# Designing a minibinder against the protease Prp

The target is the ribosomal processing cysteine protease Prp from *Urinicoccus massiliensis*.

Target sequence: MIQIDVYDVEGILTGFKAKGHAGNNQGEYDLVCAAVSILTQTCVESLHQVAGLAEKDIPYQMEDGFLSVKIDPATAEDKTIQIIFQTMVCGLEMIEKTARPYLKITGGKKC

Starting binder: MSKKEEFKEELREFMGDLLDELVDEQADEEAEVFDPDEFRENLGKLFEAAIERVAEKGVKAFV

Computed backbone of the complex, before any changes:
């Protein structure tokens, strides 16, 4: 199971922690794992590429089966950053609807 | 076509459908703030780059 915890401070999305593997035993071609990886990595990349944050202001940790990021709440209040996080959360919720029990999302409900 | 290439095509199709749904959802809520065509193009480029990276690792490509 992939577990994703979405962080917020008073409704302002500030980051997430994603960990685990889908566990559907598909080997190296797991569609759920791949789609989650794309959404979570694209979120982190978008903070730099779209919102213009310097990499030093995007403190993330990435390992096999683990990705986390948490940015300063005052920085996160930016509209573009909120849309970046909301897009990731919405995409993950769309996957969760069809991928139970392989994906579970807590916090940050957008859809 | 190899298994890897077949997976890339399946993944590309899945992410494309997801992108379409995301564009529709954001256009309904944030149309005043975002140009939907620009949003789709930017997100699509990032998805494509990530698809290539994820497929090369193969595996439990969660990051």
């Amino acid at each position: 199971m992939i577990q994703i915890d979405v962080y917020d401070v008073e409704g302002i999305l500030t980051g997430f922690k994603a960990k685990g593997h889908a566990g559907n035993n598909q080997g190296e071609y797991d569609l759920v794992c791949a789609a989650v990886s794309i959404l979570t990595q694209t979120c982190v990349e978008s903070l730099h590429q779209v919102a213009g944050l310097a990499e030093k202001d995007i403190p993330y940790q990435m390992e096999d089966g683990f990705l986390s990021v948490k940015i300063d709440p005052a920085t996160a209040e930016d509209k573009t950053i909120q849309i970046i996080f909301q897009t990731m959360v919405c995409g993950l919720e769309m996957i969760e609807k069809t991928a139970r029990p392989y994906l579970k999302i807590t916090g940050g409900k957008k859809c | 076509m190899s298994k890897k290439e077949e997976f890339k095509e399946e993944l590309r199709e899945f992410m494309g459908d997801l992108l379409d749904e995301l564009v529709d959802e954001q256009a309904d809520e944030e149309a005043e703030v975002f140009d939907p065509d620009e949003f789709r193009e930017n997100l699509g480029k990032l998805f494509e780059a990530a698809i290539e990276r994820v497929a090369e690792k193969g595996v439990k490509a969660f990051v």

All structures and effects here are computed rather than measured, and each outcome comes from comparing predicted interfaces.

## The two binder helices

Trial 1 makes L18I/Q26G in the starting binder, which is the first template (the best design so far). In helix 1, binder Leu18 rests on target Leu39, Gly91 and Met94, and binder Gln26 hydrogen-bonds to target Thr87. The predicted effect on binding is about nil, and the template stays. Ile18 meets target Ile95 instead, while Gly26 has no steady partner. A similarly sized hydrophobic residue may suffice at 18, and the hydrogen bond seems dispensable in this pairing.

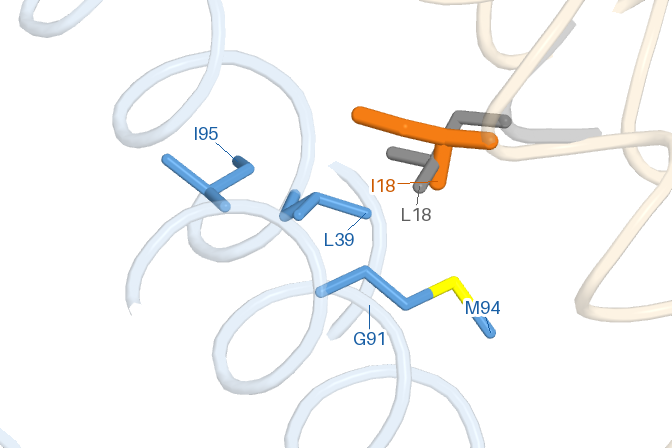
L18I beside target Leu39, Gly91, Met94 and Ile95, with the old side chain gray, the new one orange and target residues blue. Each close-up shows one of several predicted models, with close polar atoms joined by dashes; the text counts only contacts that most of the models share.

Trial 2 makes A49K/A50Q in helix 2. Binder Ala49 has no lasting contact, and Ala50 lies against target Ile38. The computed verdict is a gain, and this variant becomes the template. Lys49 forms a salt bridge with target Glu45, while Gln50 hydrogen-bonds to the same glutamate and still covers Ile38. The longer polar side chains probably help by reaching a carboxylate the alanines could not use, though their shares cannot be separated.

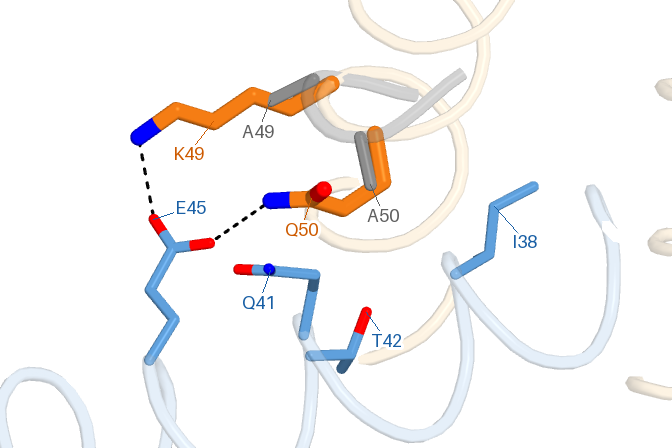
A49K/A50Q with target Ile38, Gln41, Thr42 and Glu45.

Trial 3 makes F47P. Binder Phe47, in helix 2, covers target Ile38, Leu39 and Thr42. The binder is now predicted to bind far less readily, so the replacement is dropped. Pro47 only grazes Thr42. Proline removes a broad nonpolar surface and lacks the backbone NH that a helix uses for hydrogen bonding, and both losses probably count.

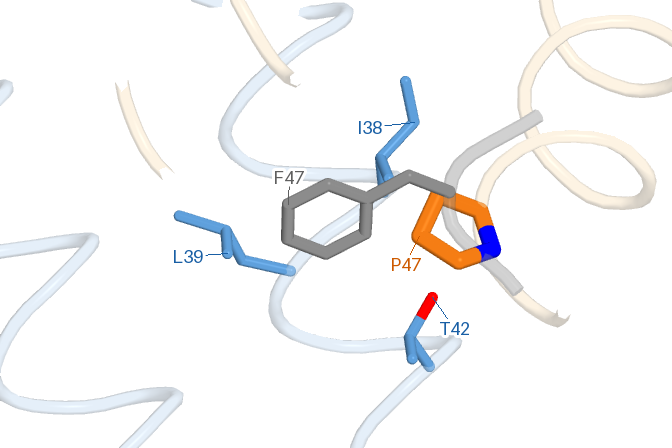
F47P with target Ile38, Leu39 and Thr42.

## The start of helix 1 and the middle of helix 2

Trial 4 makes F7M/L46E. Binder Phe7 nestles among target Tyr29, Asp30, Leu31 and Ala34, and binder Leu46 leans on target Thr42. In the modelled complex, the variant binds about as favorably as the template, which is retained. Met7 brushes Leu31 and Ala34, and Glu46 meets target Gln49 but sits near the like charge of target Glu45. Neither change looks helpful, yet binder Leu11 and Phe14 find new partners, so a shift of helix 1 may compensate.

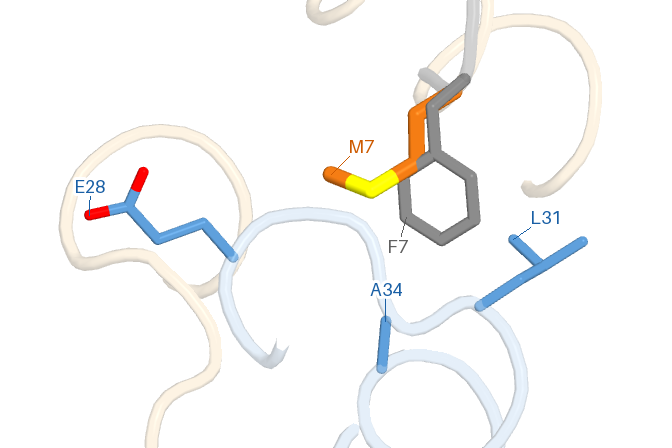
F7M with target Glu28, Leu31 and Ala34, the old binder laid onto the new pose.

Trial 5 makes F7I alone, replacing the ring that spans target Tyr29, Asp30, Leu31 and Ala34. Predicted binding moves sharply downward, and Phe7 stays. Ile7 reaches only Tyr29, and farther along the helix binder Leu18 and Leu22 lose some packing. Hydrophobicity is evidently not enough: short, branched isoleucine may be unable to extend toward Leu31 and Ala34 as phenylalanine and flexible methionine can.

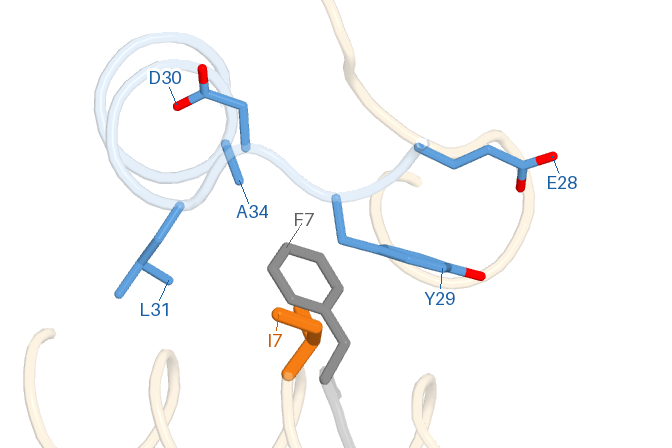
F7I with target Glu28, Tyr29, Asp30, Leu31 and Ala34.

Trial 6 makes D17E/Q50L. Binder Asp17 has no steady partner, while Gln50 touches target Ile38 and hydrogen-bonds to target Glu45. The computed verdict is neutral, leaving the template unchanged. Glu17 also stays clear of the target, and Leu50 settles against target Ile38, Gln41 and Thr42. Wider packing plausibly makes up for the missing hydrogen bond.

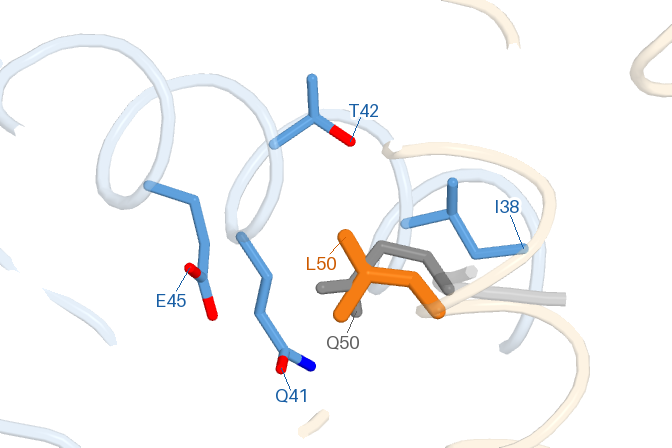
Q50L with target Ile38, Gln41, Thr42 and Glu45.

Trial 7 makes F7M/K49A/Q50A/A61G. Binder Phe7 occupies the patch around target Leu31, Lys49 and Gln50 hold target Glu45, and Ala61, in the terminal loop, skims target Asp64 and Gly65. The variant is expected to bind much less readily and is set aside. The model cannot place it reliably, so no new contacts can be read. Undoing the trial 2 pair while removing the ring and loosening the loop may weaken too many places at once.

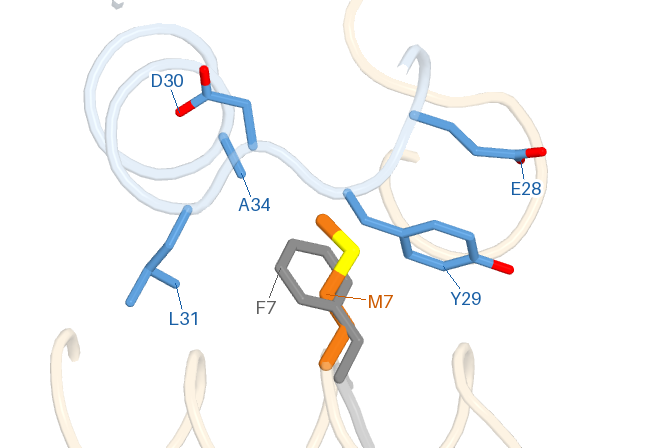
F7M with target Glu28, Tyr29, Asp30, Leu31 and Ala34.

## The second half of helix 1

Trial 8 makes E29L, at a binder position with no consistent target contact. In the modelled complex, this variant binds more favorably and takes over as template. Leu29 finds no steady partner either. Far away, binder Val59 and Val63 gain backbone hydrogen bonds to target Glu28 and Ser37. Leucine may stabilize the helix, but the local contacts do not explain the result.

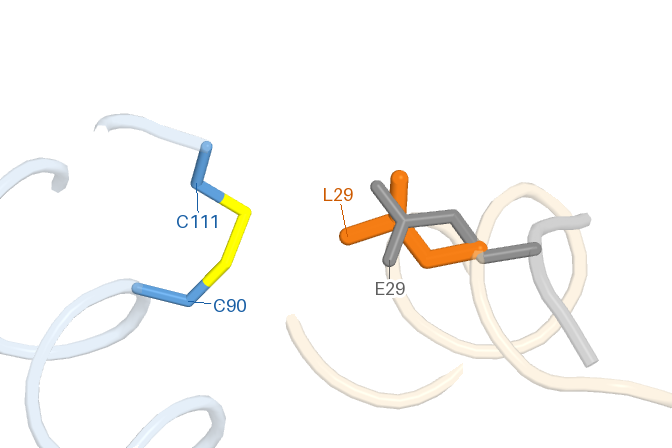
E29L with target Cys90 and Cys111.

Trial 9 makes L22A. Binder Leu22 lies across target Thr87, Cys90, Gly91 and Met94. The predicted direction of binding is downward, and leucine is kept. Ala22 reaches only Cys90, and neighboring binder Leu18 loses target Leu39 and Gly91. A methyl group is probably too small to cover this largely nonpolar face of the target helix.

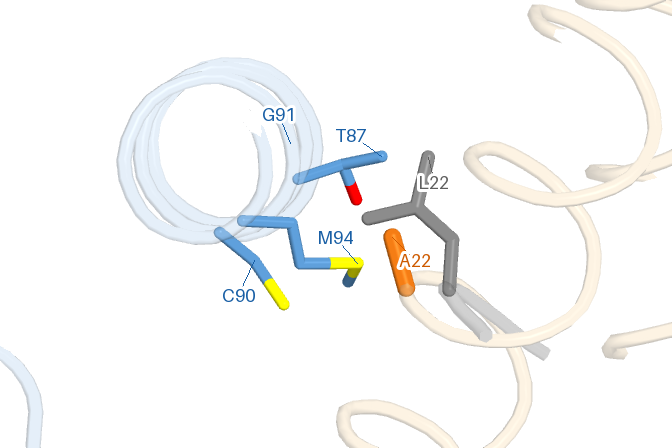
L22A with target Thr87, Cys90, Gly91 and Met94.

Trial 10 makes L18A, one turn earlier, where binder Leu18 contacts target Leu39, Gly91, Met94 and Ile95. The computed verdict is a heavy loss, and the template stands. Ala18 retains only Met94. Since isoleucine was tolerated in trial 1, the likely requirement is enough hydrophobic bulk to fill the space between two target helices, where Gly91 leaves room by having no side chain.

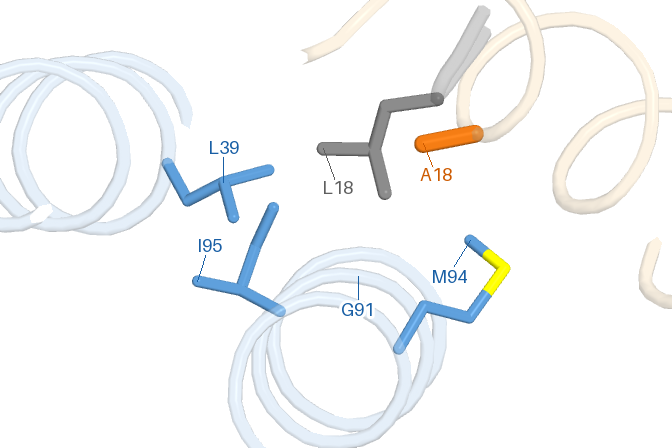
L18A with target Leu39, Gly91, Met94 and Ile95.

Trial 11 makes E25R. Binder Glu25 rests against target Met94 and Cys111. The binder is predicted to bind much as before, so the template does not change. Arg25 keeps both contacts, although its charge approaches that of target Lys97. The packing probably comes from the aliphatic stem that both side chains share, with the charge mattering little.

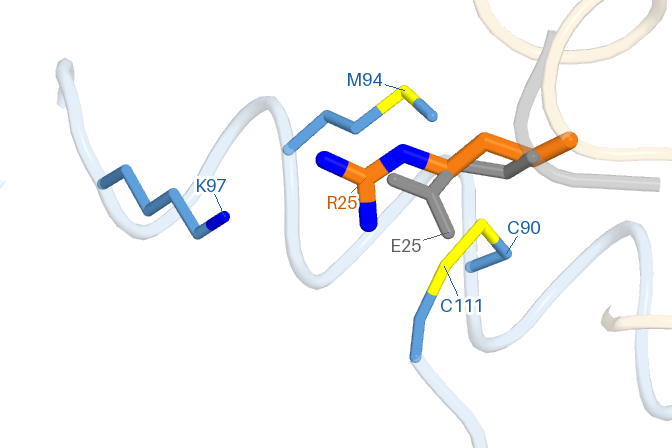
E25R with target Cys90, Met94, Lys97 and Cys111.

## Around target Thr42 and Met94

Trial 12 makes L46N, where binder Leu46 touches target Thr42. The modelled variant binds less favorably than the template and is not kept. Asn46 still meets Thr42, but binder Lys49 loses its packing against target Glu45. Polarity alone is an unlikely cause, given that glutamate was tolerated in trial 4. Asparagine is shorter and a poorer helix former than either residue, which may unsettle this stretch.

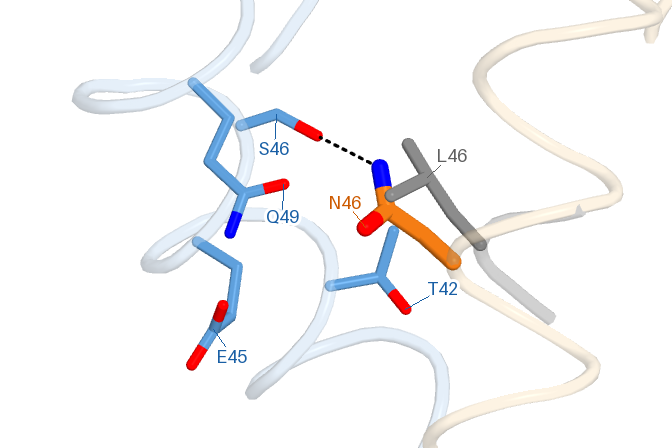
L46N with target Thr42, Glu45, Ser46 and Gln49.

Trial 13 makes L22Y/E25L. Binder Leu22 covers target Thr87, Cys90, Gly91 and Met94, and Glu25 touches target Met94 and Cys111. Predicted binding falls steeply, and both replacements are discarded. Tyr22 makes only glancing contact with target Ile83, Leu25 has no stable partner, and binder Leu18 and Glu21 lose packing too. The ring may be too large for the site and displace the helix, though the pair does not isolate it.

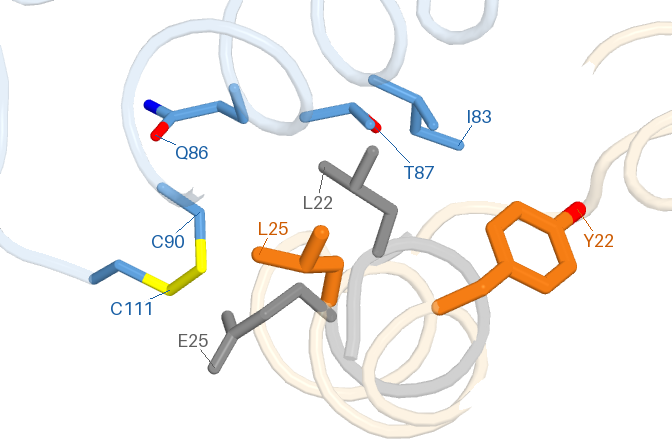
L22Y/E25L with target Ile83, Gln86, Thr87, Cys90 and Cys111, the old binder laid onto the new pose.

Trial 14 makes Q50I, replacing the binder residue that touches target Ile38 and hydrogen-bonds to target Glu45. The computed verdict is a large loss, so Gln50 remains. Ile50 lies against target Ile38 and Gln41, without the hydrogen bond. Leucine also lacked that bond in trial 6, so shape is the likelier difference. Isoleucine branches next to the backbone, which may fit poorly here, and it misses the contact leucine made with target Thr42.

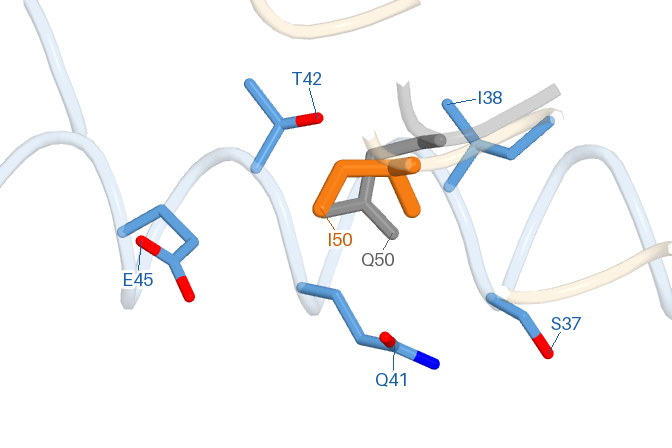
Q50I with target Ser37, Ile38, Gln41, Thr42 and Glu45.

Trial 15 makes E21N/R53S. Binder Glu21 rests on target Met94, and Arg53 lightly touches target Gln41. The variant is expected to bind less readily and is not carried forward. Asn21 keeps Met94, whereas Ser53 has no lasting contact. Both new residues are shorter and less inclined to form helices, which could explain the decline, but neither can be singled out.

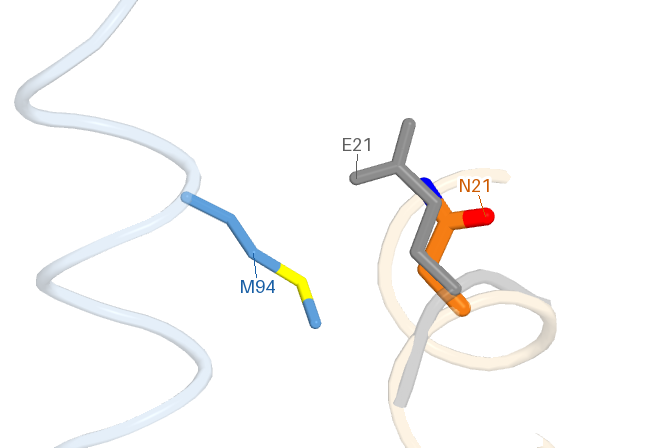
E21N with target Met94.

## The helices and the terminal loop

Trial 16 makes K3R/L22Q/K49M/K60R. Binder Lys3 touches target Tyr29, Leu22 covers the patch around target Cys90, Lys49 pairs with target Glu45, and Lys60 touches target Glu28. In the modelled complex, the variant binds far less favorably, and the template is retained. Both arginines keep the old contacts. Gln22 hydrogen-bonds to the backbone of target Thr87 but gives up Cys90 and Met94, and Met49 cannot form the salt bridge. These two are the likeliest causes, although all four changes come together.

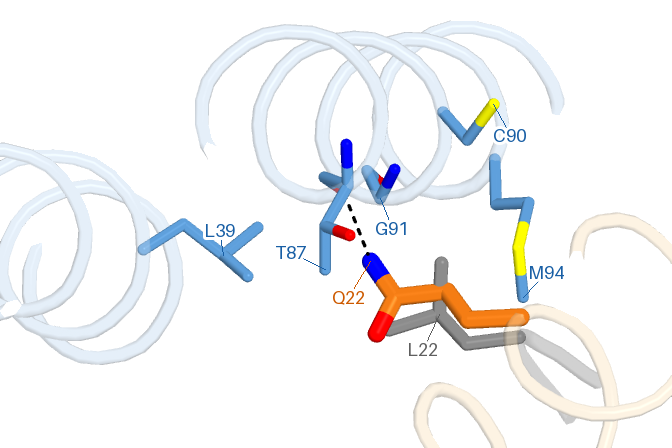
L22Q with target Leu39, Thr87, Cys90, Gly91 and Met94.

Trial 17 makes V54A/K60R. Binder Val54, late in helix 2, sits on target Ala34, and Lys60, in the loop, meets target Glu28. The predicted effect on binding is negative, so neither is adopted. Ala54 scarcely reaches Ala34, Arg60 keeps Glu28, and binder Val63 loses its backbone hydrogen bond to target Ser37. Thinner packing at 54 may loosen the loop, but an effect of arginine cannot be excluded.

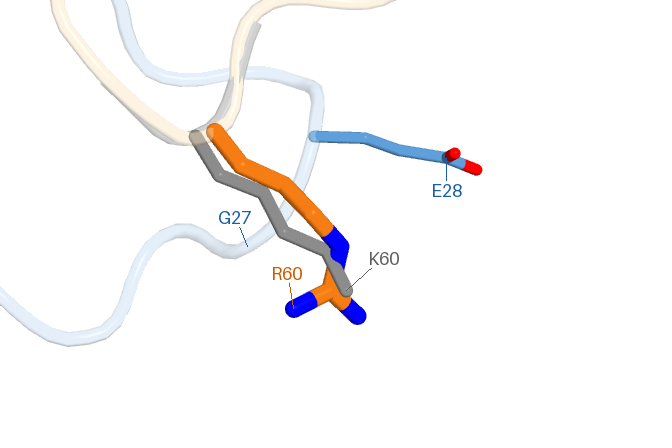
K60R with target Gly27 and Glu28.

Trial 18 makes K4R/E25R/N42I/V59A. Binder Lys4 grazes target Tyr29, Glu25 touches target Met94 and Cys111, and Asn42 has no steady partner. Binder Val59 meets target Cys33 and Ala34, and its backbone hydrogen-bonds to target Glu28 and Asp30. The computed verdict is a gain, and all four enter the template.

Arg4 lies more fully on Tyr29, Arg25 keeps Met94, Ile42 brushes target Val50, and Ala59 retains only Ala34. Elsewhere, binder Glu32 forms a salt bridge with target Lys79, and binder Phe34 reaches target Val50 and Thr80. These additions may outweigh the lost loop contacts. E25R was neutral alone, and none of the others is isolated.

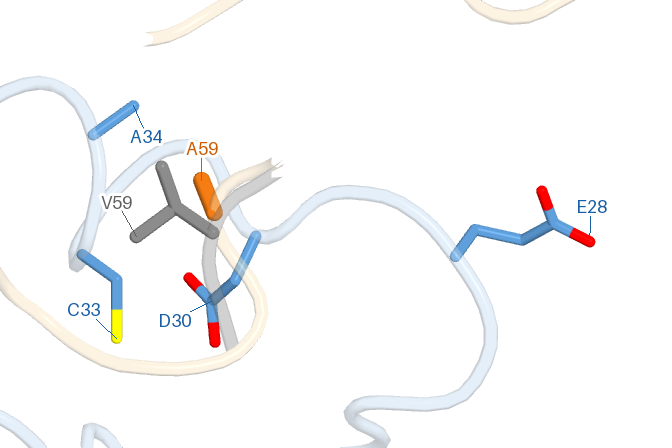
V59A with target Glu28, Asp30, Cys33 and Ala34.

Trial 19 makes F7D/F47I. Binder Phe7 spans target Tyr29, Asp30, Leu31 and Ala34, while Phe47 spans target Ile38, Leu39 and Thr42. The binder is predicted to bind much less readily, and the template stays. Asp7 keeps only Tyr29, and Ile47 only Ile38. Both patches lose most of their cover, and a carboxylate probably suits the surroundings of Leu31 and Asp30 poorly, although the two effects cannot be separated.

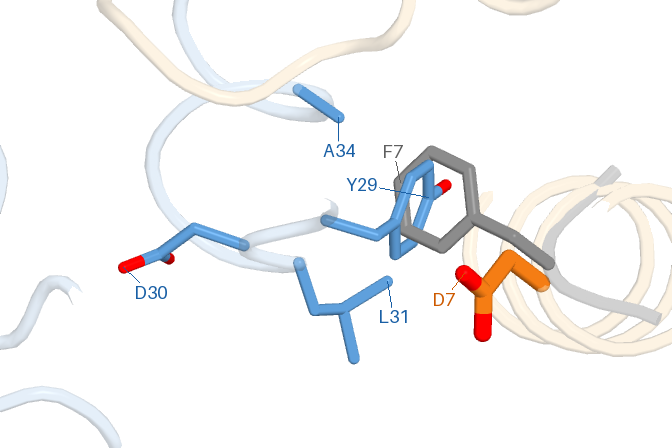
F7D with target Tyr29, Asp30, Leu31 and Ala34.

## The whole interface

The best design comes from trial 18 and carries K4R/E25R/E29L/N42I/A49K/A50Q/V59A. It is predicted to bind far better than the starting binder, with a confidently modelled interface.

Final binder: MSKREEFKEELREFMGDLLDELVDRQADLEAEVFDPDEFREILGKLFEKQIERVAEKGAKAFV

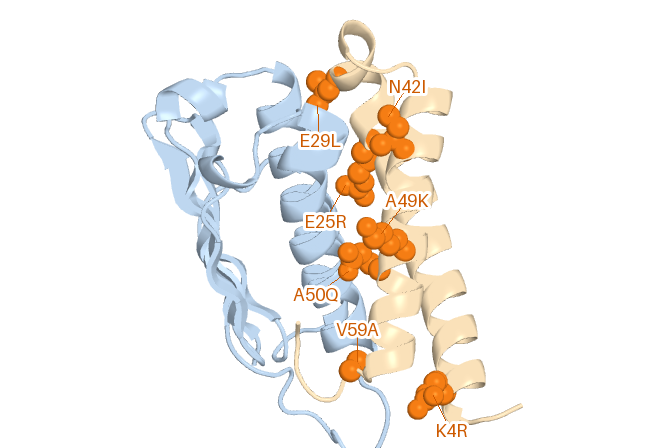
The final complex, with the target pale blue, the binder pale orange and side chains that differ from the start as orange spheres.

The predictions favor a hydrophobic core of well-matched shapes. On the binder, this means phenylalanine at 7 against target Leu31 and Ala34, a leucine-sized residue at 18 over target Gly91, leucine at 22 beside target Cys90 and Met94, and phenylalanine at 47 across target Ile38, Leu39 and Thr42. Binder Leu11, Phe14, Met15 and the extensively packed Phe62 also contribute contacts, but no trial tests them.

At the edge, the predictions favor binder Lys49 and Gln50 together facing target Glu45, with leucine a possible alternative at 50. Binder position 25 accepts a long side chain of either charge. Leu29 is favored despite having no steady target contact.

The changes to avoid are alanine at binder position 18 or 22, isoleucine at 7 or 50, asparagine at 46 and proline at 47. Evidence from combined replacements also argues against tyrosine or glutamine at 22, aspartate at 7, isoleucine at 47, and shortening the side chains at 21, 53 and 54.